Scientist: The target is Protein PilH, with this sequence: MARILIVDDSPTEMYKLTAMLEKHGHQVLKAENGGDGVALARQEKPDVVLMDIVMPGLNGFQATRQLTKDAETSAIPVIIVTTKDQETDKVWGKRQGARDYLTKPVDEETLLKTINAVLAG

The starting minibinder is: SEELYKAEMKLSKPGLLQKILWMGEDIRDQQVKLARRNGKSPKKTRKAADKVIKKIMKIAKGMNKKEQIKLLNDLDGVLEKLEAQ

This is the structural model for those sequences.
Amino acid sequence: MARILIVDDSPTEMYKLTAMLEKHGHQVLKAENGGDGVALARQEKPDVVLMDIVMPGLNGFQATRQLTKDAETSAIPVIIVTTKDQETDKVWGKRQGARDYLTKPVDEETLLKTINAVLAG
Amino acid sequence: SEELYKAEMKLSKPGLLQKILWMGEDIRDQQVKLARRNGKSPKKTRKAADKVIKKIMKIAKGMNKKEQIKLLNDLDGVLEKLEAQ
Repeated sequence: MARILIVDDSPTEMYKLTAMLEKHGHQVLKAENGGDGVALARQEKPDVVLMDIVMPGLNGFQATRQLTKDAETSAIPVIIVTTKDQETDKVWGKRQGARDYLTKPVDEETLLKTINAVLAG
Repeated sequence: SEELYKAEMKLSKPGLLQKILWMGEDIRDQQVKLARRNGKSPKKTRKAADKVIKKIMKIAKGMNKKEQIKLLNDLDGVLEKLEAQ
């Protein structure tokens, strides 16, 4: 059981990811934009963040860097989960400190395996 | 790093300009964070930084791809120094 923050401005994607995670006994925290996601991660200290990239304002790459470069949140693994699937997007995400990068649509098995891997250290 | 450079060379010029803009915004946001911490005006800091971003983007549009990659890496270095403060 883990406390998982989802940062995604799509209601459909938020619902889908929440359902997958709650089915497996995880607690879900939700933010609909990058700025709120960063603030909630600082406040709630989740075990992992699932970060979408395409959001207005502070995008997910930028939010990821803010989390990974801040001492208060740098220990929290960030998994990018997004429609951006170019190799250069994956490299850019890793440069910002993301622990892993998943392309939507993400299947349940892949999502859970990736979460378990980052929680194991 | 060589891996990062190789990936950046695969980007189009509009893609590099987008990354340069995002890096400028990250620098601005860090400057605002430091201003708030140090009791200085976040609003004035953001306004000044936004003007610098506009100038950087105007210059970057005239650069070739190699120059844009160098600029991106230079900006990342500036940001890392700000993050260490």

Colleague: Every structure and every change in binding here is a prediction, not a measurement.

Scientist: What does D50E do, in the binder's third helix?

Colleague: It is predicted to be damaging. Neither aspartate nor the longer glutamate keeps steady contact with the target. Elsewhere, binder Asp26 loses its hydrogen bond to target Gln62, but the contacts don't explain how that follows. The starting design remains the current lead.

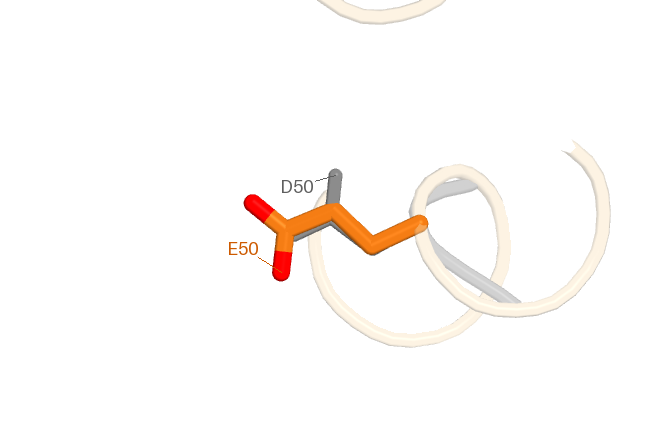
D50E, with no target residue near enough to draw; close-ups show the old side chain in gray, the new one in orange and any target residues in blue. Each close-up shows one of several predicted models, with close polar atoms joined by dashes; the text follows the consensus of the predictions, so the two can differ.

Scientist: And E83D, in the fourth helix?

Colleague: Predicted affinity is lower, so Glu83 stays. Both acids form a salt bridge with target Arg65 and rest against target Lys69. Although new contacts appear elsewhere, binder Glu8 loses its salt bridge to target Arg95, and binder Asp26 its hydrogen bond to target Gln62. Perhaps the shorter side chain reaches its partners only by straining the rest of the interface.

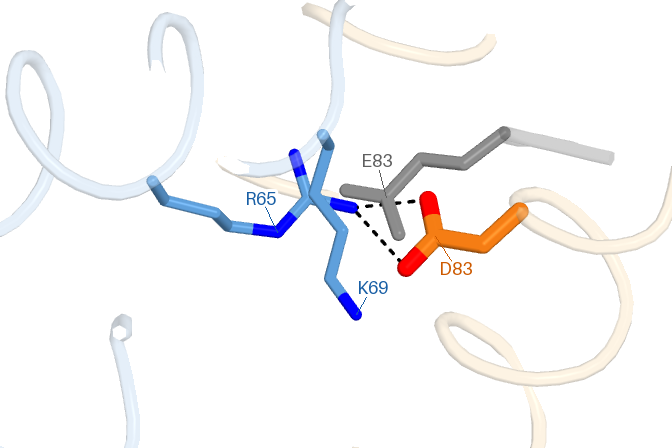
E83D beside target Arg65 and Lys69.

Scientist: How does L4K fare, in the first helix?

Colleague: It is expected to hurt badly. Binder Leu4 lies against target Arg95, whereas the lysine design has no reliable bound arrangement. Leucine can cover the hydrocarbon stem of an arginine, and a positive charge in its place probably brings repulsion.

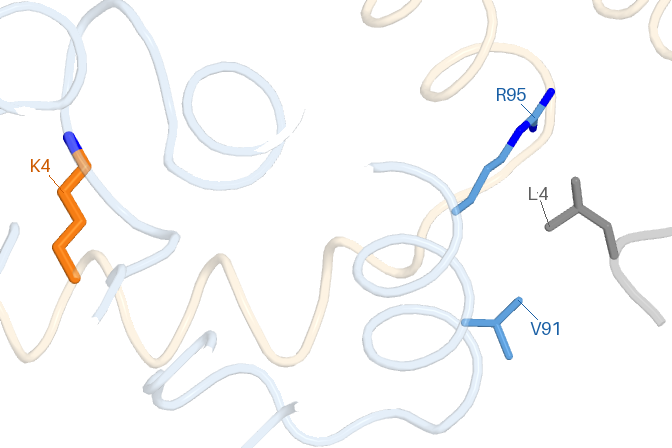
L4K laid onto the earlier pose, with target Val91 and Arg95.

Scientist: What about L72F, in the fourth helix?

Colleague: That design scores below the current lead. Binder Leu72 touches target Trp92, but with phenylalanine the binder's placement becomes uncertain. An aromatic ring may look like a natural partner for tryptophan, yet it could be too broad and rigid for this space.

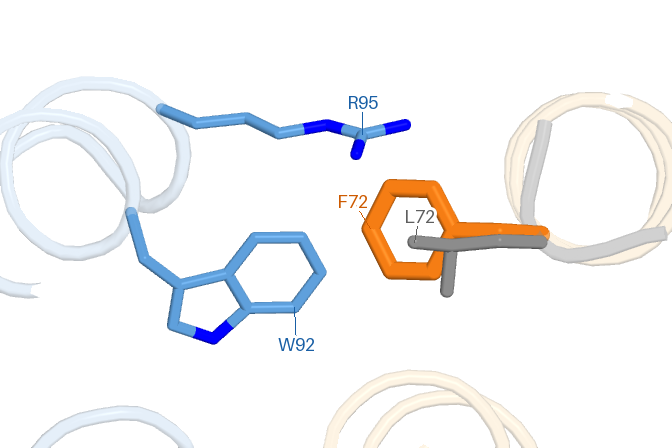
L72F superimposed on the earlier pose, near target Trp92 and Arg95.

Scientist: Further along that helix, what comes of L79E?

Colleague: It is computed to be strongly unfavorable. Binder Leu79 sits against target Arg65, and the glutamate design yields no dependable model of the complex. Binder Asp76 and Glu83 already pair with that arginine, so another acid may crowd negative charges together while giving up nonpolar packing.

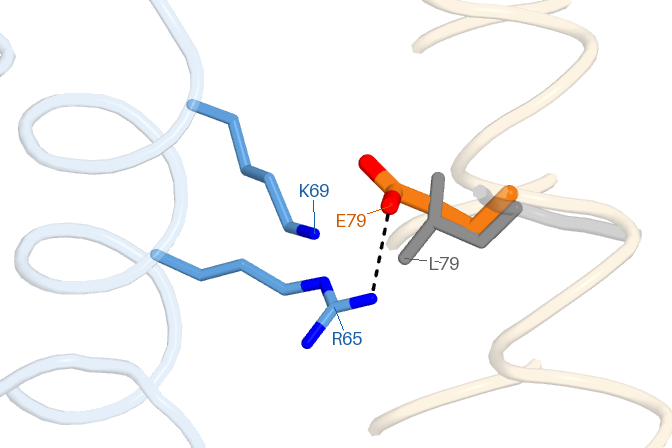
L79E with target Arg65 and Lys69.

Scientist: Back at position 72, what does L72R do?

Colleague: It is predicted to be advantageous, and this design becomes the current lead. Arginine keeps leucine's contact with target Trp92. Its flexible stem may fit against the ring where phenylalanine cannot. Elsewhere, binder Leu4 gains contact with that tryptophan, and binder Glu3 meets target Val91, though close to the negative target Glu87. Binder Lys33 moves away from the positive target Arg42, while binder Glu8 and Asn73 lose their bonds to target Arg95. With so many trades, the source of the gain is uncertain.

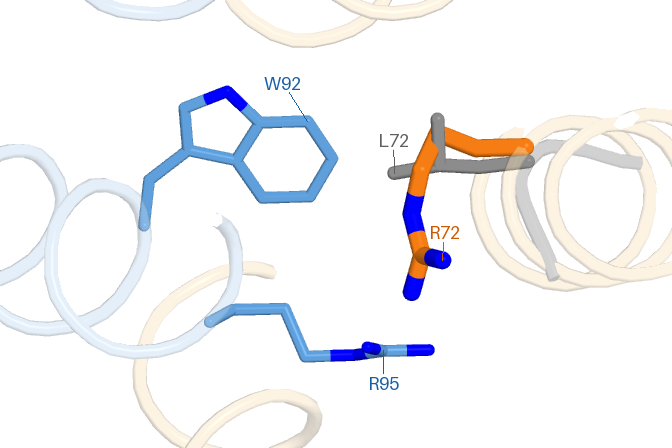
L72R next to target Trp92 and Arg95.

Scientist: With Arg72 carried forward, how does W22V in the second helix compare?

Colleague: Predicted affinity is far lower. Binder Trp22 lies across target Phe61 and Gln62, with a backbone hydrogen bond to the latter. With valine, no convincing docking emerges. This small, branched residue probably cannot cover the same surface, and it is also a poor helix former.

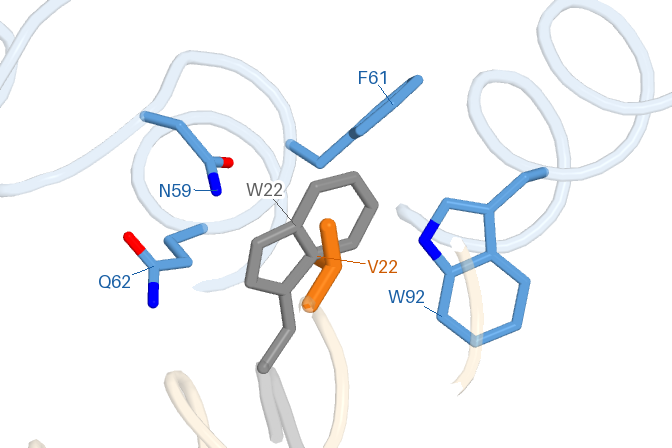
W22V among target Asn59, Phe61, Gln62 and Trp92.

Scientist: And D26V, one turn along?

Colleague: It scores far below the current lead. Binder Asp26 both touches and hydrogen-bonds to target Gln62, while the valine design cannot be placed with confidence. Valine's side chain cannot form hydrogen bonds, which suggests that the glutamine needs a polar partner here.

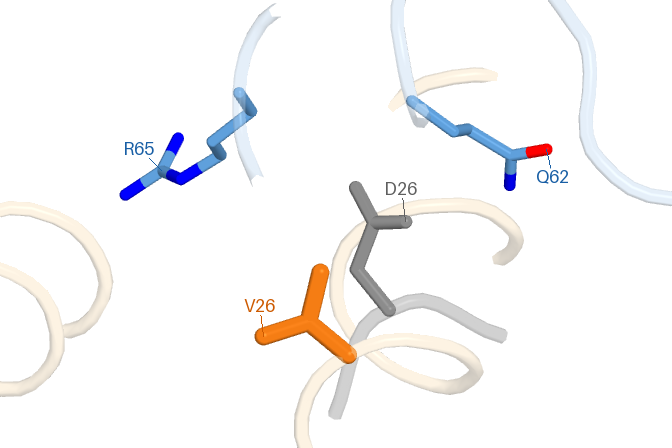
D26V overlaid on the earlier pose, with target Gln62 and Arg65.

Scientist: What happens with E80Y, in the fourth helix?

Colleague: The substitution is predicted to be very damaging. In the current lead, binder Glu80 forms a salt bridge with target Arg95. Tyrosine removes the charge and adds bulk, and either could explain why the binder no longer finds a well-defined position.

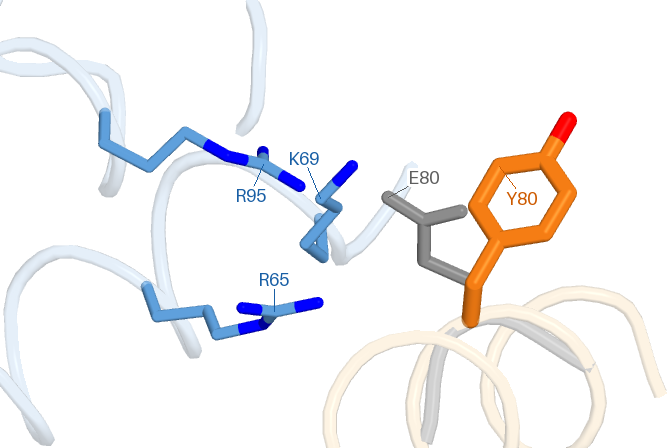
E80Y laid onto the earlier pose, beside target Arg65, Lys69 and Arg95.

Scientist: And E80D at the same position?

Colleague: It is predicted to be tolerated, scoring about level with the current lead, which keeps Glu80. Aspartate retains the salt bridge to target Arg95 and adds one to target Arg65, without evident benefit. Together with the tyrosine result, this suggests that charge matters more here than exact length.

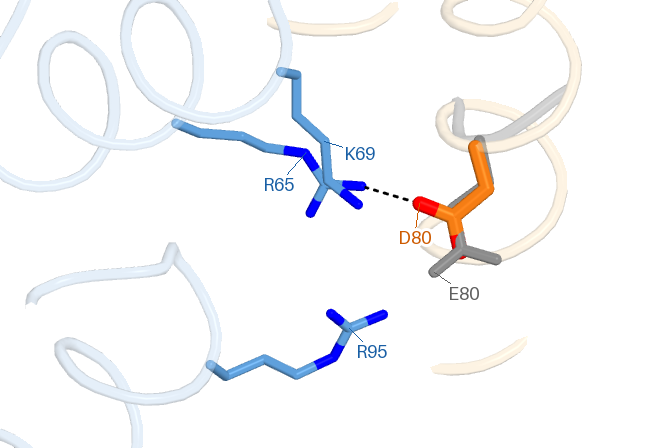
E80D with target Arg65, Lys69 and Arg95.

Scientist: What does D29P do, in the second helix?

Colleague: It is expected to hurt severely. Binder Asp29 only grazes target Leu58 and Gln66, yet proline leaves the bound arrangement unresolved. The likely cause lies in the backbone, since proline lacks the amide hydrogen that a helix needs and could bend this contact-bearing segment.

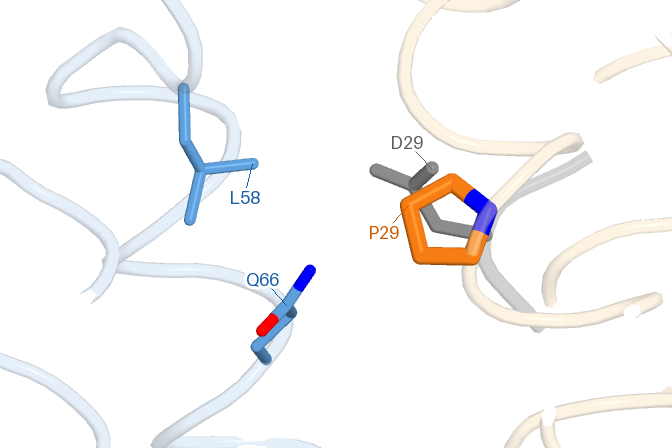
D29P placed on the earlier pose, near target Leu58 and Gln66.

Scientist: Earlier in that helix, how about K19L?

Colleague: Predicted affinity is much higher, making this the current lead. Binder Lys19 touches target Trp92, while leucine contacts both Trp92 and Thr88 on the target. A compact, nonpolar side chain plausibly suits that ring and the threonine's methyl group better than a charged one does.

The binder also shifts on the target. Its Glu8 regains the salt bridge to target Arg95, its Leu4 reaches target Lys94, and its Leu11 meets target Glu87. Binder Glu3 leaves the like charge of that glutamate, and binder Glu3 and Leu4 both lose contact with target Val91. This rearrangement may account for part of the gain.

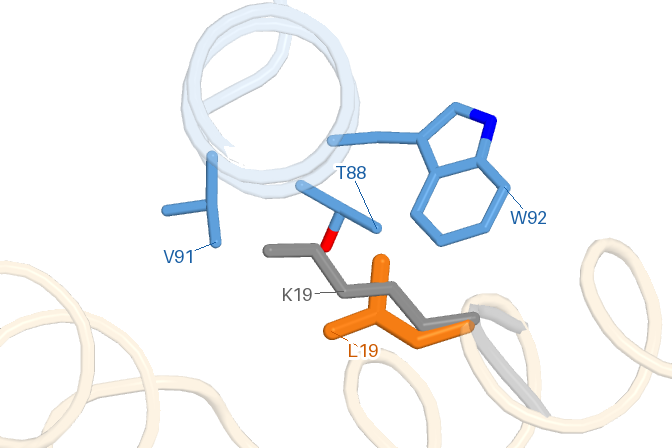
K19L with the old binder laid onto the new pose, beside target Thr88, Val91 and Trp92.

Scientist: On top of L72R+K19L, what does M23Q in the same helix do?

Colleague: It is computed to be favorable and joins the current lead. Methionine and glutamine both rest against target Trp92, so the contacts don't explain the gain. Glutamine has a similar reach, and its polar tip might suit a partly exposed spot.

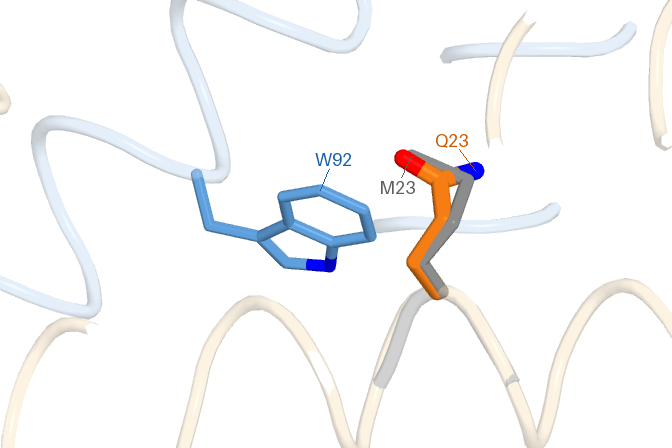
M23Q beside target Trp92.

Scientist: How does E8L turn out, in the first helix?

Colleague: That design falls far below the current lead in predicted affinity. Binder Glu8 forms a salt bridge with target Arg95, whereas leucine merely brushes target Val91. Binder Leu4 also loses target Lys94 and Arg95, and binder Asp26 loses its hydrogen bond to target Gln62. Binder Asp76 picks up target Arg95, apparently without compensating. The original bridge may help hold the first helix in place.

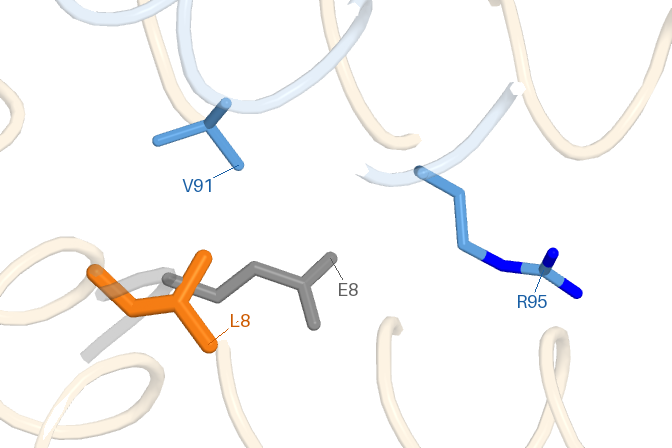
E8L with target Val91 and Arg95.

Scientist: What about S1D, at the binder's amino terminus?

Colleague: Predicted affinity is essentially unchanged, and Ser1 stays. Either residue makes only glancing contact with target Arg95. A loose chain end is probably too mobile to make use of the added charge.

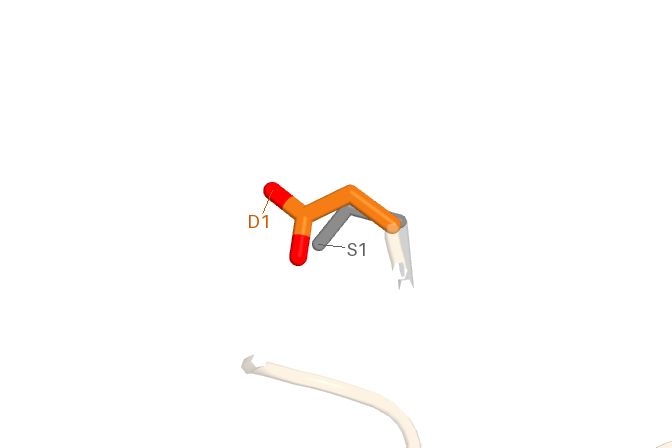
S1D, with no target residue close enough to show.

Scientist: And R37K, in the second helix?

Colleague: It is computed to be neutral, so the current lead keeps Arg37. Neither side chain holds a lasting contact with the target, and the charge is conserved, which fits the lack of effect.

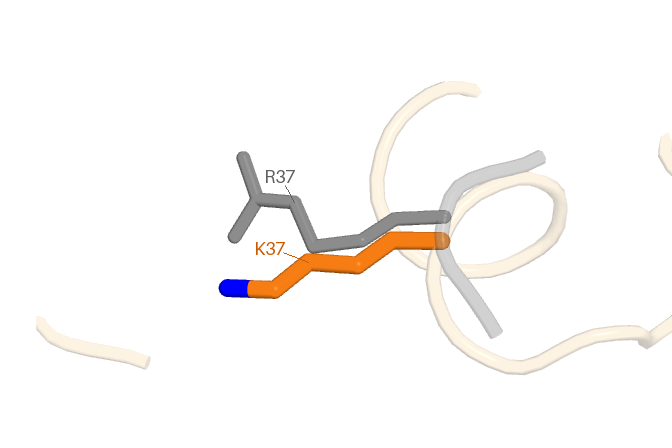
R37K, with no target residue within drawing range.

Scientist: What does L11K do, in the loop after the first helix?

Colleague: It is computed to be highly unfavorable. Binder Leu11 nestles against target Glu87, Thr88 and Val91, and the lysine design has no trustworthy placement. Lysine could in principle pair with the glutamate, but nonpolar packing seems to matter more here.

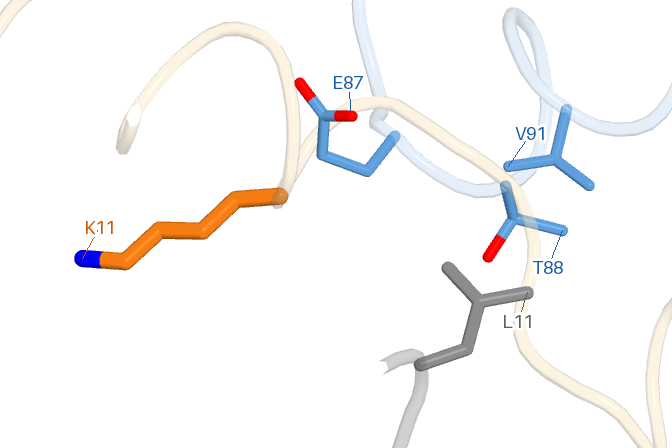
L11K overlaid on the earlier pose, with target Glu87, Thr88 and Val91.

Scientist: Which design is best overall?

Colleague: The one carrying K19L+M23Q+L72R. Its predicted affinity is far higher than the starting design's, and its interface is modelled with confidence. Its sequence is: SEELYKAEMKLSKPGLLQLILWQGEDIRDQQVKLARRNGKSPKKTRKAADKVIKKIMKIAKGMNKKEQIKLRNDLDGVLEKLEAQ

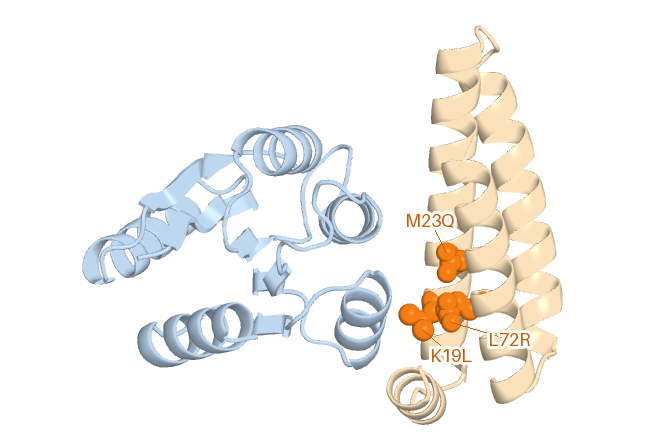
The final complex, with the target in pale blue, the binder in pale orange and the side chains of K19L+M23Q+L72R as orange spheres.

Scientist: So what does this target want from a binder?

Colleague: The predictions favor uncharged packing around target Thr88, Val91 and Trp92, supplied by binder Leu11, Leu19, Trp22 and Gln23. In the final pose, binder Trp22 has moved onto target Thr88, Asp89 and Trp92, while binder Asp26 and Asp29 give target Gln62 its hydrogen-bond partners.

At the target's arginines, the predictions favor acids alongside leucines: binder Glu8 and Leu4 for target Arg95, and binder Asp76, Glu83 and Leu79 for target Arg65. Binder position 80 suits an acid, which ends up paired with target Lys69. At binder position 72, arginine scores above leucine and phenylalanine, although it finally lies against target Arg95 despite their like charges.

The predictions argue against putting charges in place of binder Leu4, Leu11 or Leu79, shrinking Trp22 or shortening Glu83. They also disfavor trading the binder's Glu8, Asp26 or Glu80 for hydrophobic or aromatic side chains, and placing proline within the second helix.